# Fitting a minibinder to an Arthrobacter HPt domain protein

How do you cover a helical surface where acidic and basic side chains sit close to exposed nonpolar ones, without burying a charge that has no partner? That was the problem posed by this site on an HPt domain-containing protein from unclassified Arthrobacter.

Target sequence: MVLRVTRTGPAKPSSTLRRNAAPILDESLPVLDPAPLAVLADDAGDTAAQRFLAEYLDLLPSRVSKVIGSLTSSDVGASRDAVVSLMATSAMAGAVRMEHYCRQLEDRLADRRLPDAAAVLVEMSKTSRLILREGGRVHSETAEPGRAAAAEDLASAAAPAAMP

The starting design was an 83-residue, three-helix minibinder: MSSEELRKLLRFLELLAEIAEEIAENGGNLRSFERNYRAYRAESRDTSDLSPEDRRIVREARRRLDRRFRRAYRRLRRRLRRR

Computed backbone of the complex, before any changes:
Amino acid sequence: MVLRVTRTGPAKPSSTLRRNAAPILDESLPVLDPAPLAVLADDAGDTAAQRFLAEYLDLLPSRVSKVIGSLTSSDVGASRDAVVSLMATSAMAGAVRMEHYCRQLEDRLADRRLPDAAAVLVEMSKTSRLILREGGRVHSETAEPGRAAAAEDLASAAAPAAMP
Amino acid sequence: MSSEELRKLLRFLELLAEIAEEIAENGGNLRSFERNYRAYRAESRDTSDLSPEDRRIVREARRRLDRRFRRAYRRLRRRLRRR
């Protein structure tokens, strides 16, 4: 009998927290958008942008761990704070896929929906690994400007000349 | 939070303040850094995992960074007003 009762009132969760499917990473977004760091370089210099990216990459694993730890503890407030911090820093680094994922998490947490920590870890690990790989490459290229400049020169030289 | 994680966090926050000061001198856009600063302020209230000693270190670093960010904001606002 209980199995067939459609839970007519119990759409409400068994606690104040609701069941929650974790957001799915939007892989149509780029892992890194270069524009935010280029703006930072224009505003504060190339060295500042390089240092910011390096520190973002260095801190990223511990920031992800903090998000997962707070979700595992079912601490909505701590989870929300950790997600907002990662979102803001990711936006500045141009990690738009991570930023977007964090926004989806924050929306759920603001509505007191607690996503499954293991599922969030899976999704965040996908993009954080790519951020570390692509960001490491970008940092190497900007820290060694001769190599980056040479790549840009080659790209320009290879561009087809407009023929009338 | 481990001692190493705390050191990395403090280094990152110091970098944010340094960059904000540079943007303020150049008349650039501090809005992104304002968002990061606000996020840091909200998160740093949750220090429940830190020892009392480490909580003091974070609190003192936070006060110093607050002063640096406030100075950078005042400098930028003065500069933009004169443009």
């Amino acid at each position: 009998m209980v199995l067939r009762v459609t839970r007519t009132g119990p759409a409400k969760p068994s606690s104040t927290l609701r069941r929650n499917a974790a957001p799915i990473l939007d892989e149509s977004l780029p892992v890194l958008d270069p524009a935010p760091l280029a703006v930072l370089a224009d505003d504060a210099g190339d060295t500042a942008a390089q240092r910011f990216l390096a520190e973002y990459l260095d801190l990223l694993p511990s920031r992800v761990s903090k998000v997962i730890g707070s979700l595992t503890s079912s601490d909505v407030g701590a989870s929300r704070d950790a997600v907002v911090s990662l979102m803001a820093t990711s936006a500045m680094a141009g990690a738009v896929r991570m930023e977007h994922y964090c926004r989806q998490l924050e929306d759920r947490l603001a509505d007191r929906r607690l996503p499954d920590a293991a599922a969030v870890l899976v999704e965040m690990s996908k993009t954080s690994r790519l951020i570390l790989r692509e960001g490491g490459r970008v940092h190497s290229e900007t820290a060694e400007p001769g190599r980056a400049a040479a790549a840009e020169d080659l790209a320009s030289a290879a561009a087809p000349a407009a023929m009338p | 939070m481990s001692s190493e994680e705390l050191r990395k966090l403090l280094r990152f926050l110091e970098l944010l303040a340094e960059i904000a000061e540079e943007i303020a001198e150049n008349g650039g856009n501090l809005r992104s850094f304002e968002r990061n600063y606000r996020a840091y302020r909200a998160e740093s209230r949750d220090t429940s995992d830190l020892s009392p000693e480490d909580r003091r270190i974070v609190r003192e670093a936070r006060r110093r960074l607050d002063r640096r960010f406030r100075r950078a904001y005042r400098r930028l606002r003065r500069r933009l007003r004169r443009r």

Nothing here was measured; all structures and outcomes were predicted. Each trial made substitutions in the current lead, meaning the best binder design up to that point.

## The first helix and its flanking contacts

Trial 1 changed E to L at position 5 and N to L at position 29. Binder E5 had grazed target S62, and loop residue N29 had made a backbone hydrogen bond to target D43. The prediction was a far worse binder. No reliable pose emerged, leaving the cause unclear.

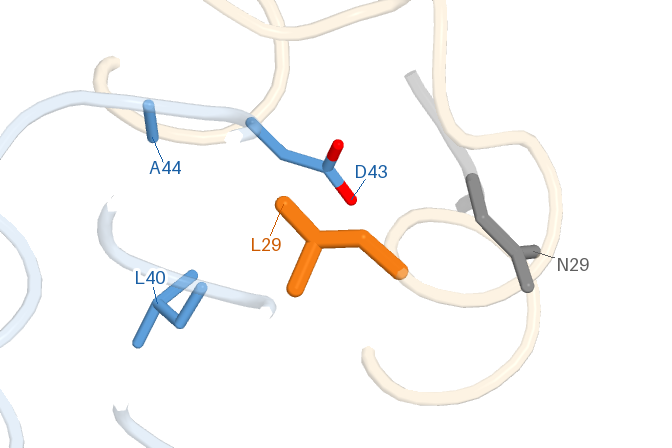
N to L at position 29, overlaid on the earlier pose, with the old side chain gray, the new one orange and target L40, D43 and A44 blue. The close-ups each come from a single predicted structure, whose polar contacts are dashed; only those that persist from model to model count as bonds in the text.

Trial 2 combined M to F at position 1, L to A at 9, R to K at 11 and E to Q at 43. The first two had barely reached the target, whereas R11 had formed salt bridges with target E55 and D58, and E43 with target R63 and K66. This binder was predicted to grip far worse. K11 retained only E55, and Q43 kept a hydrogen bond to target S85 but neither bridge, so lost charge pairing plausibly contributed.

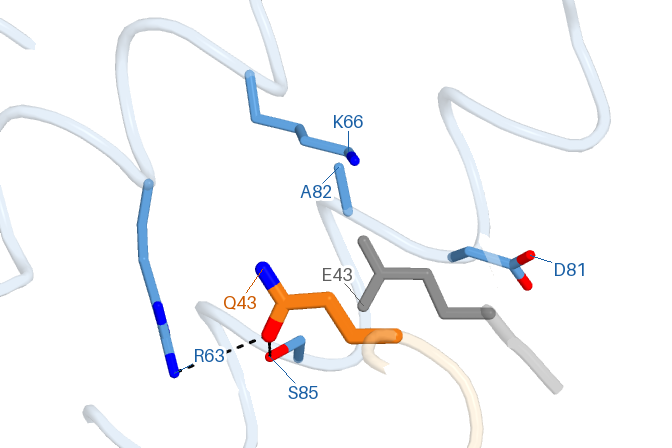
E to Q at position 43, near target R63, K66 and S85.

Trial 3 changed L to F at position 15, S to A at 32, A to F at 42 and E to D at 43. L15 had rested on target R51 and E55, S32 and A42 had skimmed target M92 and D81, and E43 had held its salt bridges. Relative to the current lead, the modelled binder was poorer. The new rings added contacts, including target F52 and V84, but the aspartate lost target K66, perhaps through its shorter reach.

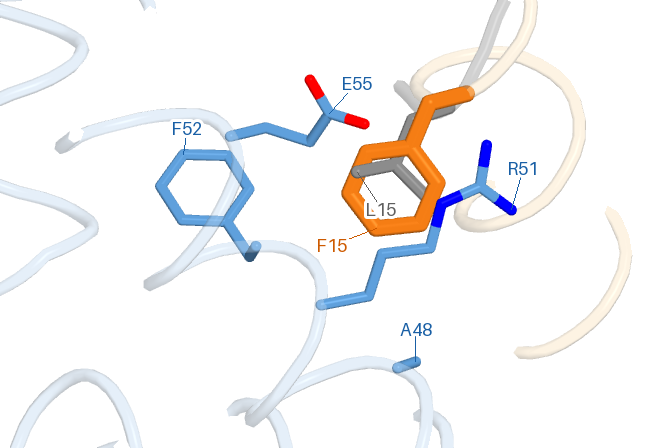
L to F at position 15, beside target R51, F52 and E55.

Trial 4 changed only F to L at position 12, whose ring had nestled among target F52, E55, L59 and T89. The computed outcome was negative for binding. Leucine kept only L59, suggesting that it was too small to span this patch.

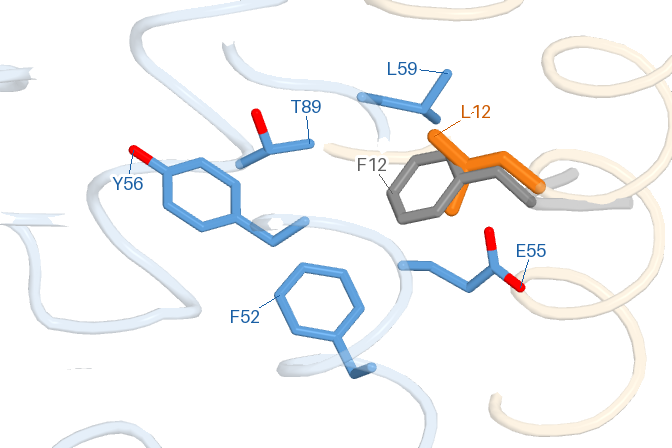
F to L at position 12, among target F52, E55, L59 and T89.

Trial 5 changed I to K at position 19 and D to H at position 46. I19 had lain against target A48 and F52, while loop residue D46 had no steady partner. Predicted association deteriorated sharply, with no dependable pose. Pushing a charge into a nonpolar contact was a likely cause, though not an isolated one.

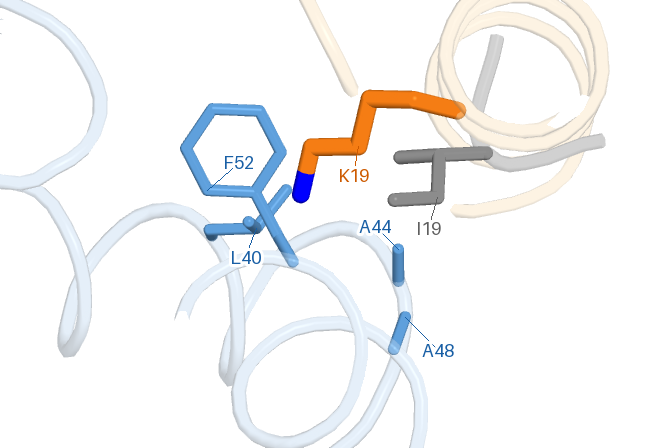
I to K at position 19, overlaid on the earlier pose near target A48 and F52.

Trial 6 changed K to R at position 8, where lysine had formed a salt bridge with target D58. The prediction read as a probably neutral change, and it was not kept. Arginine left D58 for target L59, while binder Y40 gained target R63; these contacts may have offset the lost bridge.

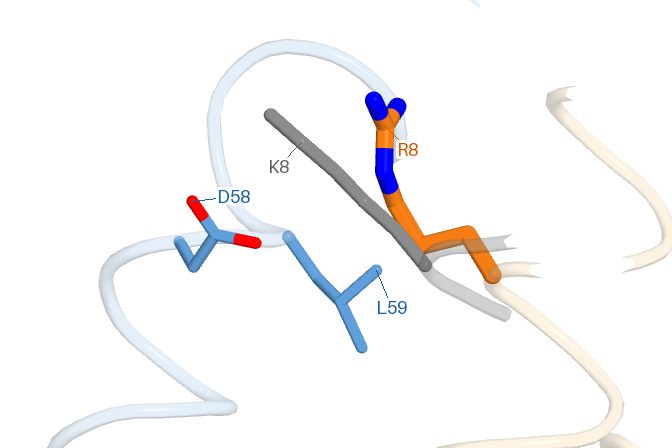
K to R at position 8, beside target D58 and L59.

## The first helix, from the aspartate pair to the aromatic patch

Trial 7 changed E to L at position 22 and N to R at position 26. E22 had touched target A44, and N26 had hydrogen-bonded to the backbone of target D43. With both, the binder was predicted to grip better, and it became the current lead. L22, I23 and R26 all met target A44, and R26 bonded to the backbone of target D42 and D43. Removing an acid and adding a base probably suited this acidic corner, though neither substitution was tested alone.

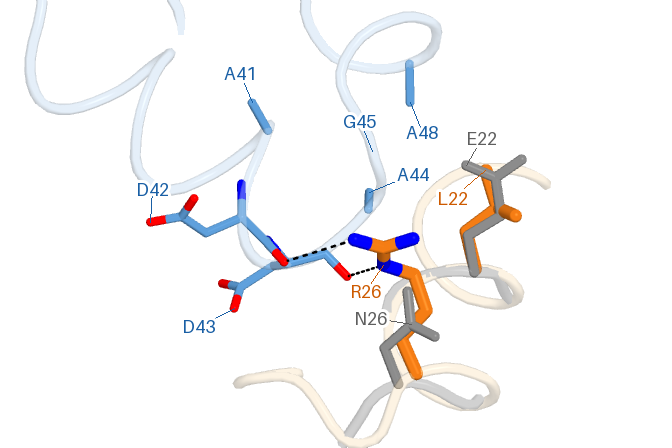
E to L at position 22 and N to R at position 26, near target D42, D43 and A44.

Trial 8 changed E to P at position 18 and L to V at position 22. E18 had paired with target R51, and L22 had covered target A44. Against the current lead, this made a far poorer predicted binder, with no convincing placement. Proline could not preserve the salt bridge and may also have distorted the helix.

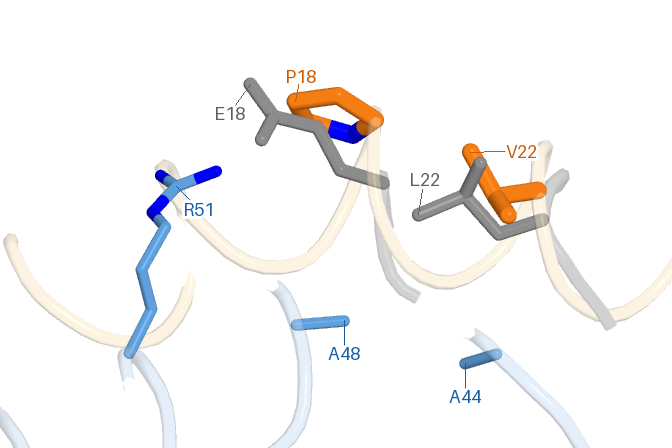
E to P at position 18 and L to V at position 22, overlaid on the earlier pose near target A44 and R51.

Trial 9 changed R to V at position 26 and A to T at position 42. R26 had held the target backbone at D42 and D43, while binder A42 had brushed target D81. The computed effect on binding was strongly negative, and the pose became uncertain. Valine's inability to make side-chain hydrogen bonds may have mattered.

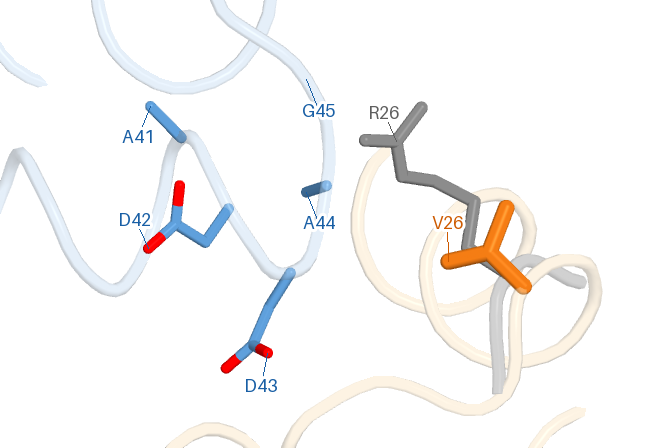
R to V at position 26, overlaid on the earlier pose near target D42, D43 and A44.

Trial 10 changed R to F at position 11 and L to F at position 22. R11 had bridged target E55 and D58, and L22 had sat on target A44. Modelled association seemed to deteriorate greatly, leaving no trustworthy pose. Lost salt bridges or crowding near A44 could have been responsible.

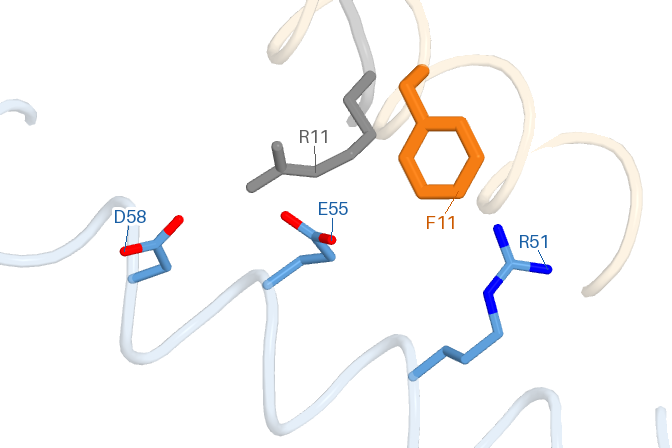
R to F at position 11, overlaid on the earlier pose near target E55 and D58.

Trial 11 changed L to F at position 16, where leucine had only grazed target F52. By prediction, this was probably a worse binder. The ring reached target F52 and M92, but binder R26 lost its hydrogen bond to target D42, and binder E43 its bond to target S85. Extra bulk may have disturbed the fit elsewhere.

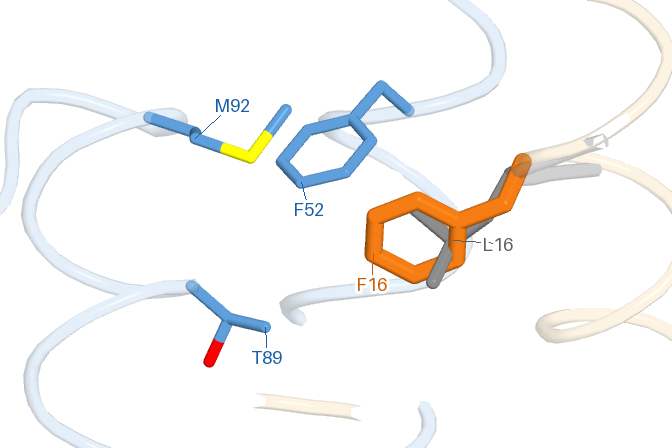
L to F at position 16, near target F52, T89 and M92.

Trial 12 changed only R to M at position 26, replacing the side chain bonded to the target backbone at D42 and D43. The binder was expected to grip far worse and had no reliable pose. Methionine is also long and flexible, so arginine's hydrogen bonding or charge probably mattered in this lead.

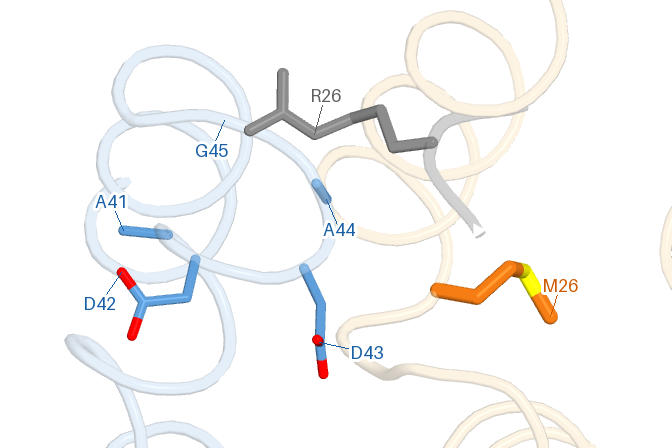
R to M at position 26, overlaid on the earlier pose near target D42, D43 and A44.

## The second helix and its neighbours

Trial 13 changed N to I at position 36, where asparagine had leaned on target M92. Relative to the current lead, this made a far better predicted binder, which was carried forward. I36 still met M92, but the pose shifted: binder N29 and S32 gained hydrogen bonds to target D43, while binder K8 lost target D58. The benefit may have come from this reseating as well as from a nonpolar partner for methionine.

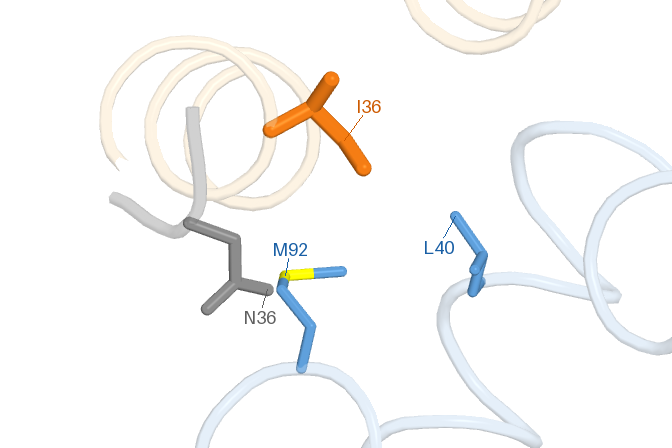
N to I at position 36, near target L40 and M92, with the old binder overlaid on the new pose.

Trial 14 changed I to N at position 23, R to Y at 26, N to K at 29 and E to Y at 43. The first three had all contacted target D43, and binder E43 had engaged target R63, S85 and T89. The computed outcome was about flat for binding, so the current lead stayed. N23 made little contact, Y26 lay against target D43, and Y43 covered the glutamate's former partners. New salt bridges, from binder K29 to target D43 and binder D46 to target R63, may have compensated for the lost polar contacts.

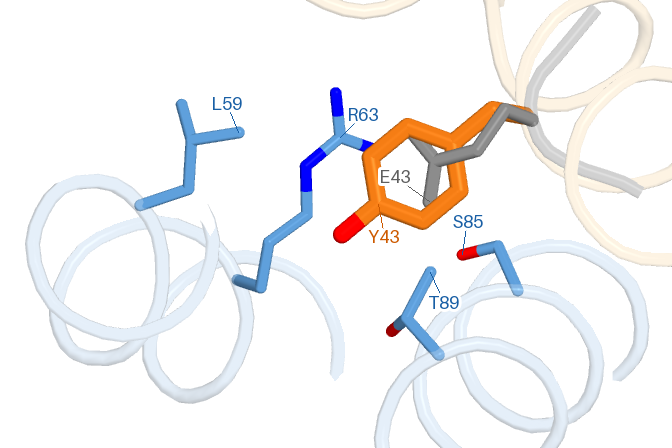
E to Y at position 43, near target R63, S85 and T89.

Trial 15 changed L to Y at position 9, S to T at 32, R to Y at 38 and E to M at 43. L9 and R38 had lacked steady contacts, S32 had bonded to target D43, and E43 had paired with target R63. Predicted association improved, and all four were kept. In a shifted pose, Y9 brushed target L59, T32 retained D43, Y38 met target A88, and M43 lay along target R63 and T89. Binder K8 also regained target D58. Broader packing plausibly helped, but no single substitution could be credited.

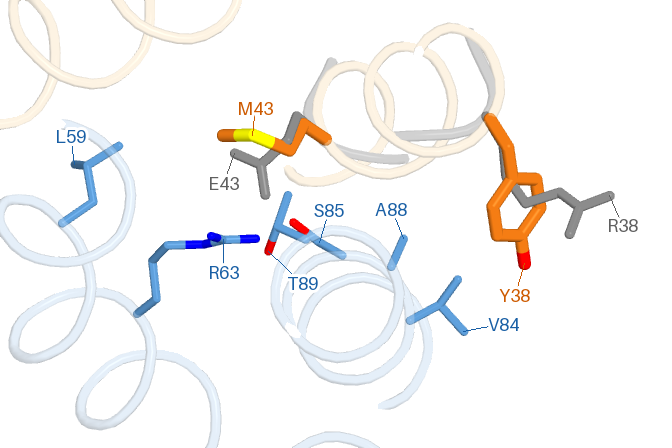
E to M at position 43 and R to Y at position 38, near target R63, A88 and T89, with the old binder overlaid on the new pose.

Trial 16 changed I to A at position 36 and R to K at position 74. I36 had contacted target L40 and M92; R74, on the third helix, had no stable contact. The change was predicted to be roughly neutral and was not adopted. A36 hardly reached M92, but binder L16 and I19 picked up M92 and L40 respectively, perhaps making up the difference.

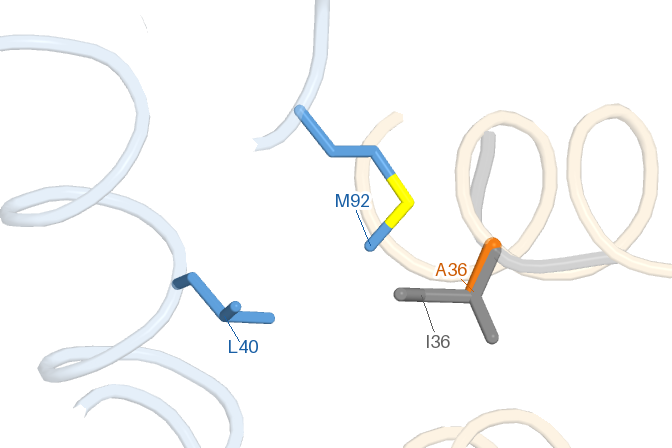
I to A at position 36, beside target L40 and M92.

Trial 17 changed E to R at position 25, which had no steady partner, and I to N at position 36, which had touched target L40 and M92. The modelled grip was about the same, and the current lead stayed. R25 remained free, and N36 kept M92. The contacts did not explain why undoing a large gain cost so little; possibly the substitutions from trial 15 had made isoleucine dispensable.

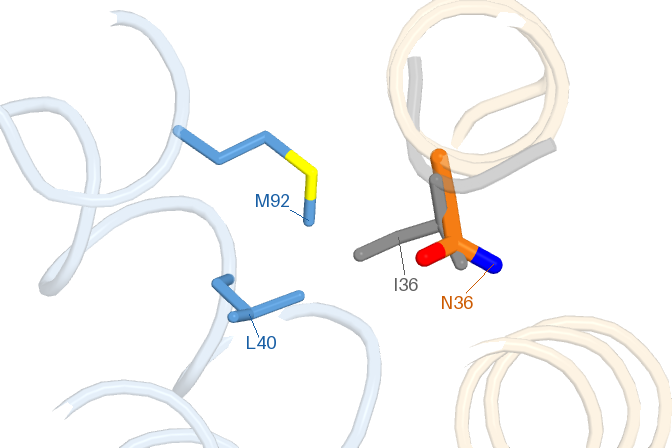
I to N at position 36, beside target L40 and M92.

## The whole interface

The best design came from trial 15 and carried Y9, L22, R26, T32, I36, Y38 and M43. It was predicted to bind far better than the start, with a confidently modelled interface.

Final sequence: MSSEELRKYLRFLELLAEIAELIAERGGNLRTFERIYYAYRAMSRDTSDLSPEDRRIVREARRRLDRRFRRAYRRLRRRLRRR

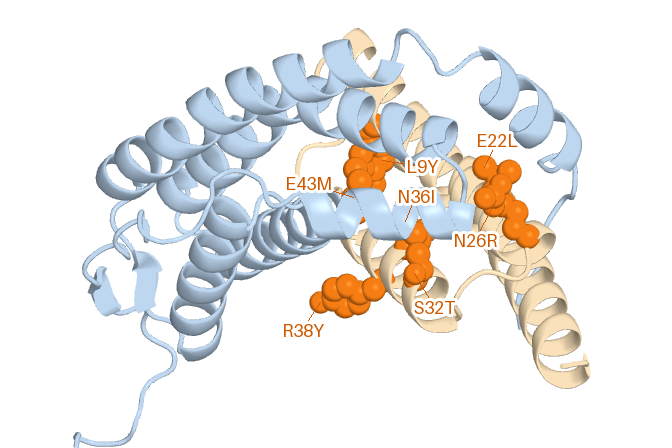
The final complex, with the target pale blue, the binder pale orange and side chains that differ from the start as orange spheres.

On the binder's first helix, the predictions favored aromatic F12 across target F52, L59 and T89, with moderately sized aliphatic residues at 15, 16, 19 and 22. Complementary charges bordered that strip: lysine or arginine at 8, R11 facing target E55 and D58, and E18 facing target R51. Around target D43 they favored polar partners, especially binder R26, whose replacement was tolerated only in a later combination that included K29.

On the second helix, the favored combination placed Y38 against target A88 and M43 against target R63 and T89. Binder I36, beside target M92, helped greatly in one background but was replaceable in another.

The predictions argued against shrinking binder F12, enlarging L16 or making position 26 purely nonpolar. Less directly, because other substitutions came along, they also argued against lysine at 19, proline at 18 and giving up the salt bridges of R11.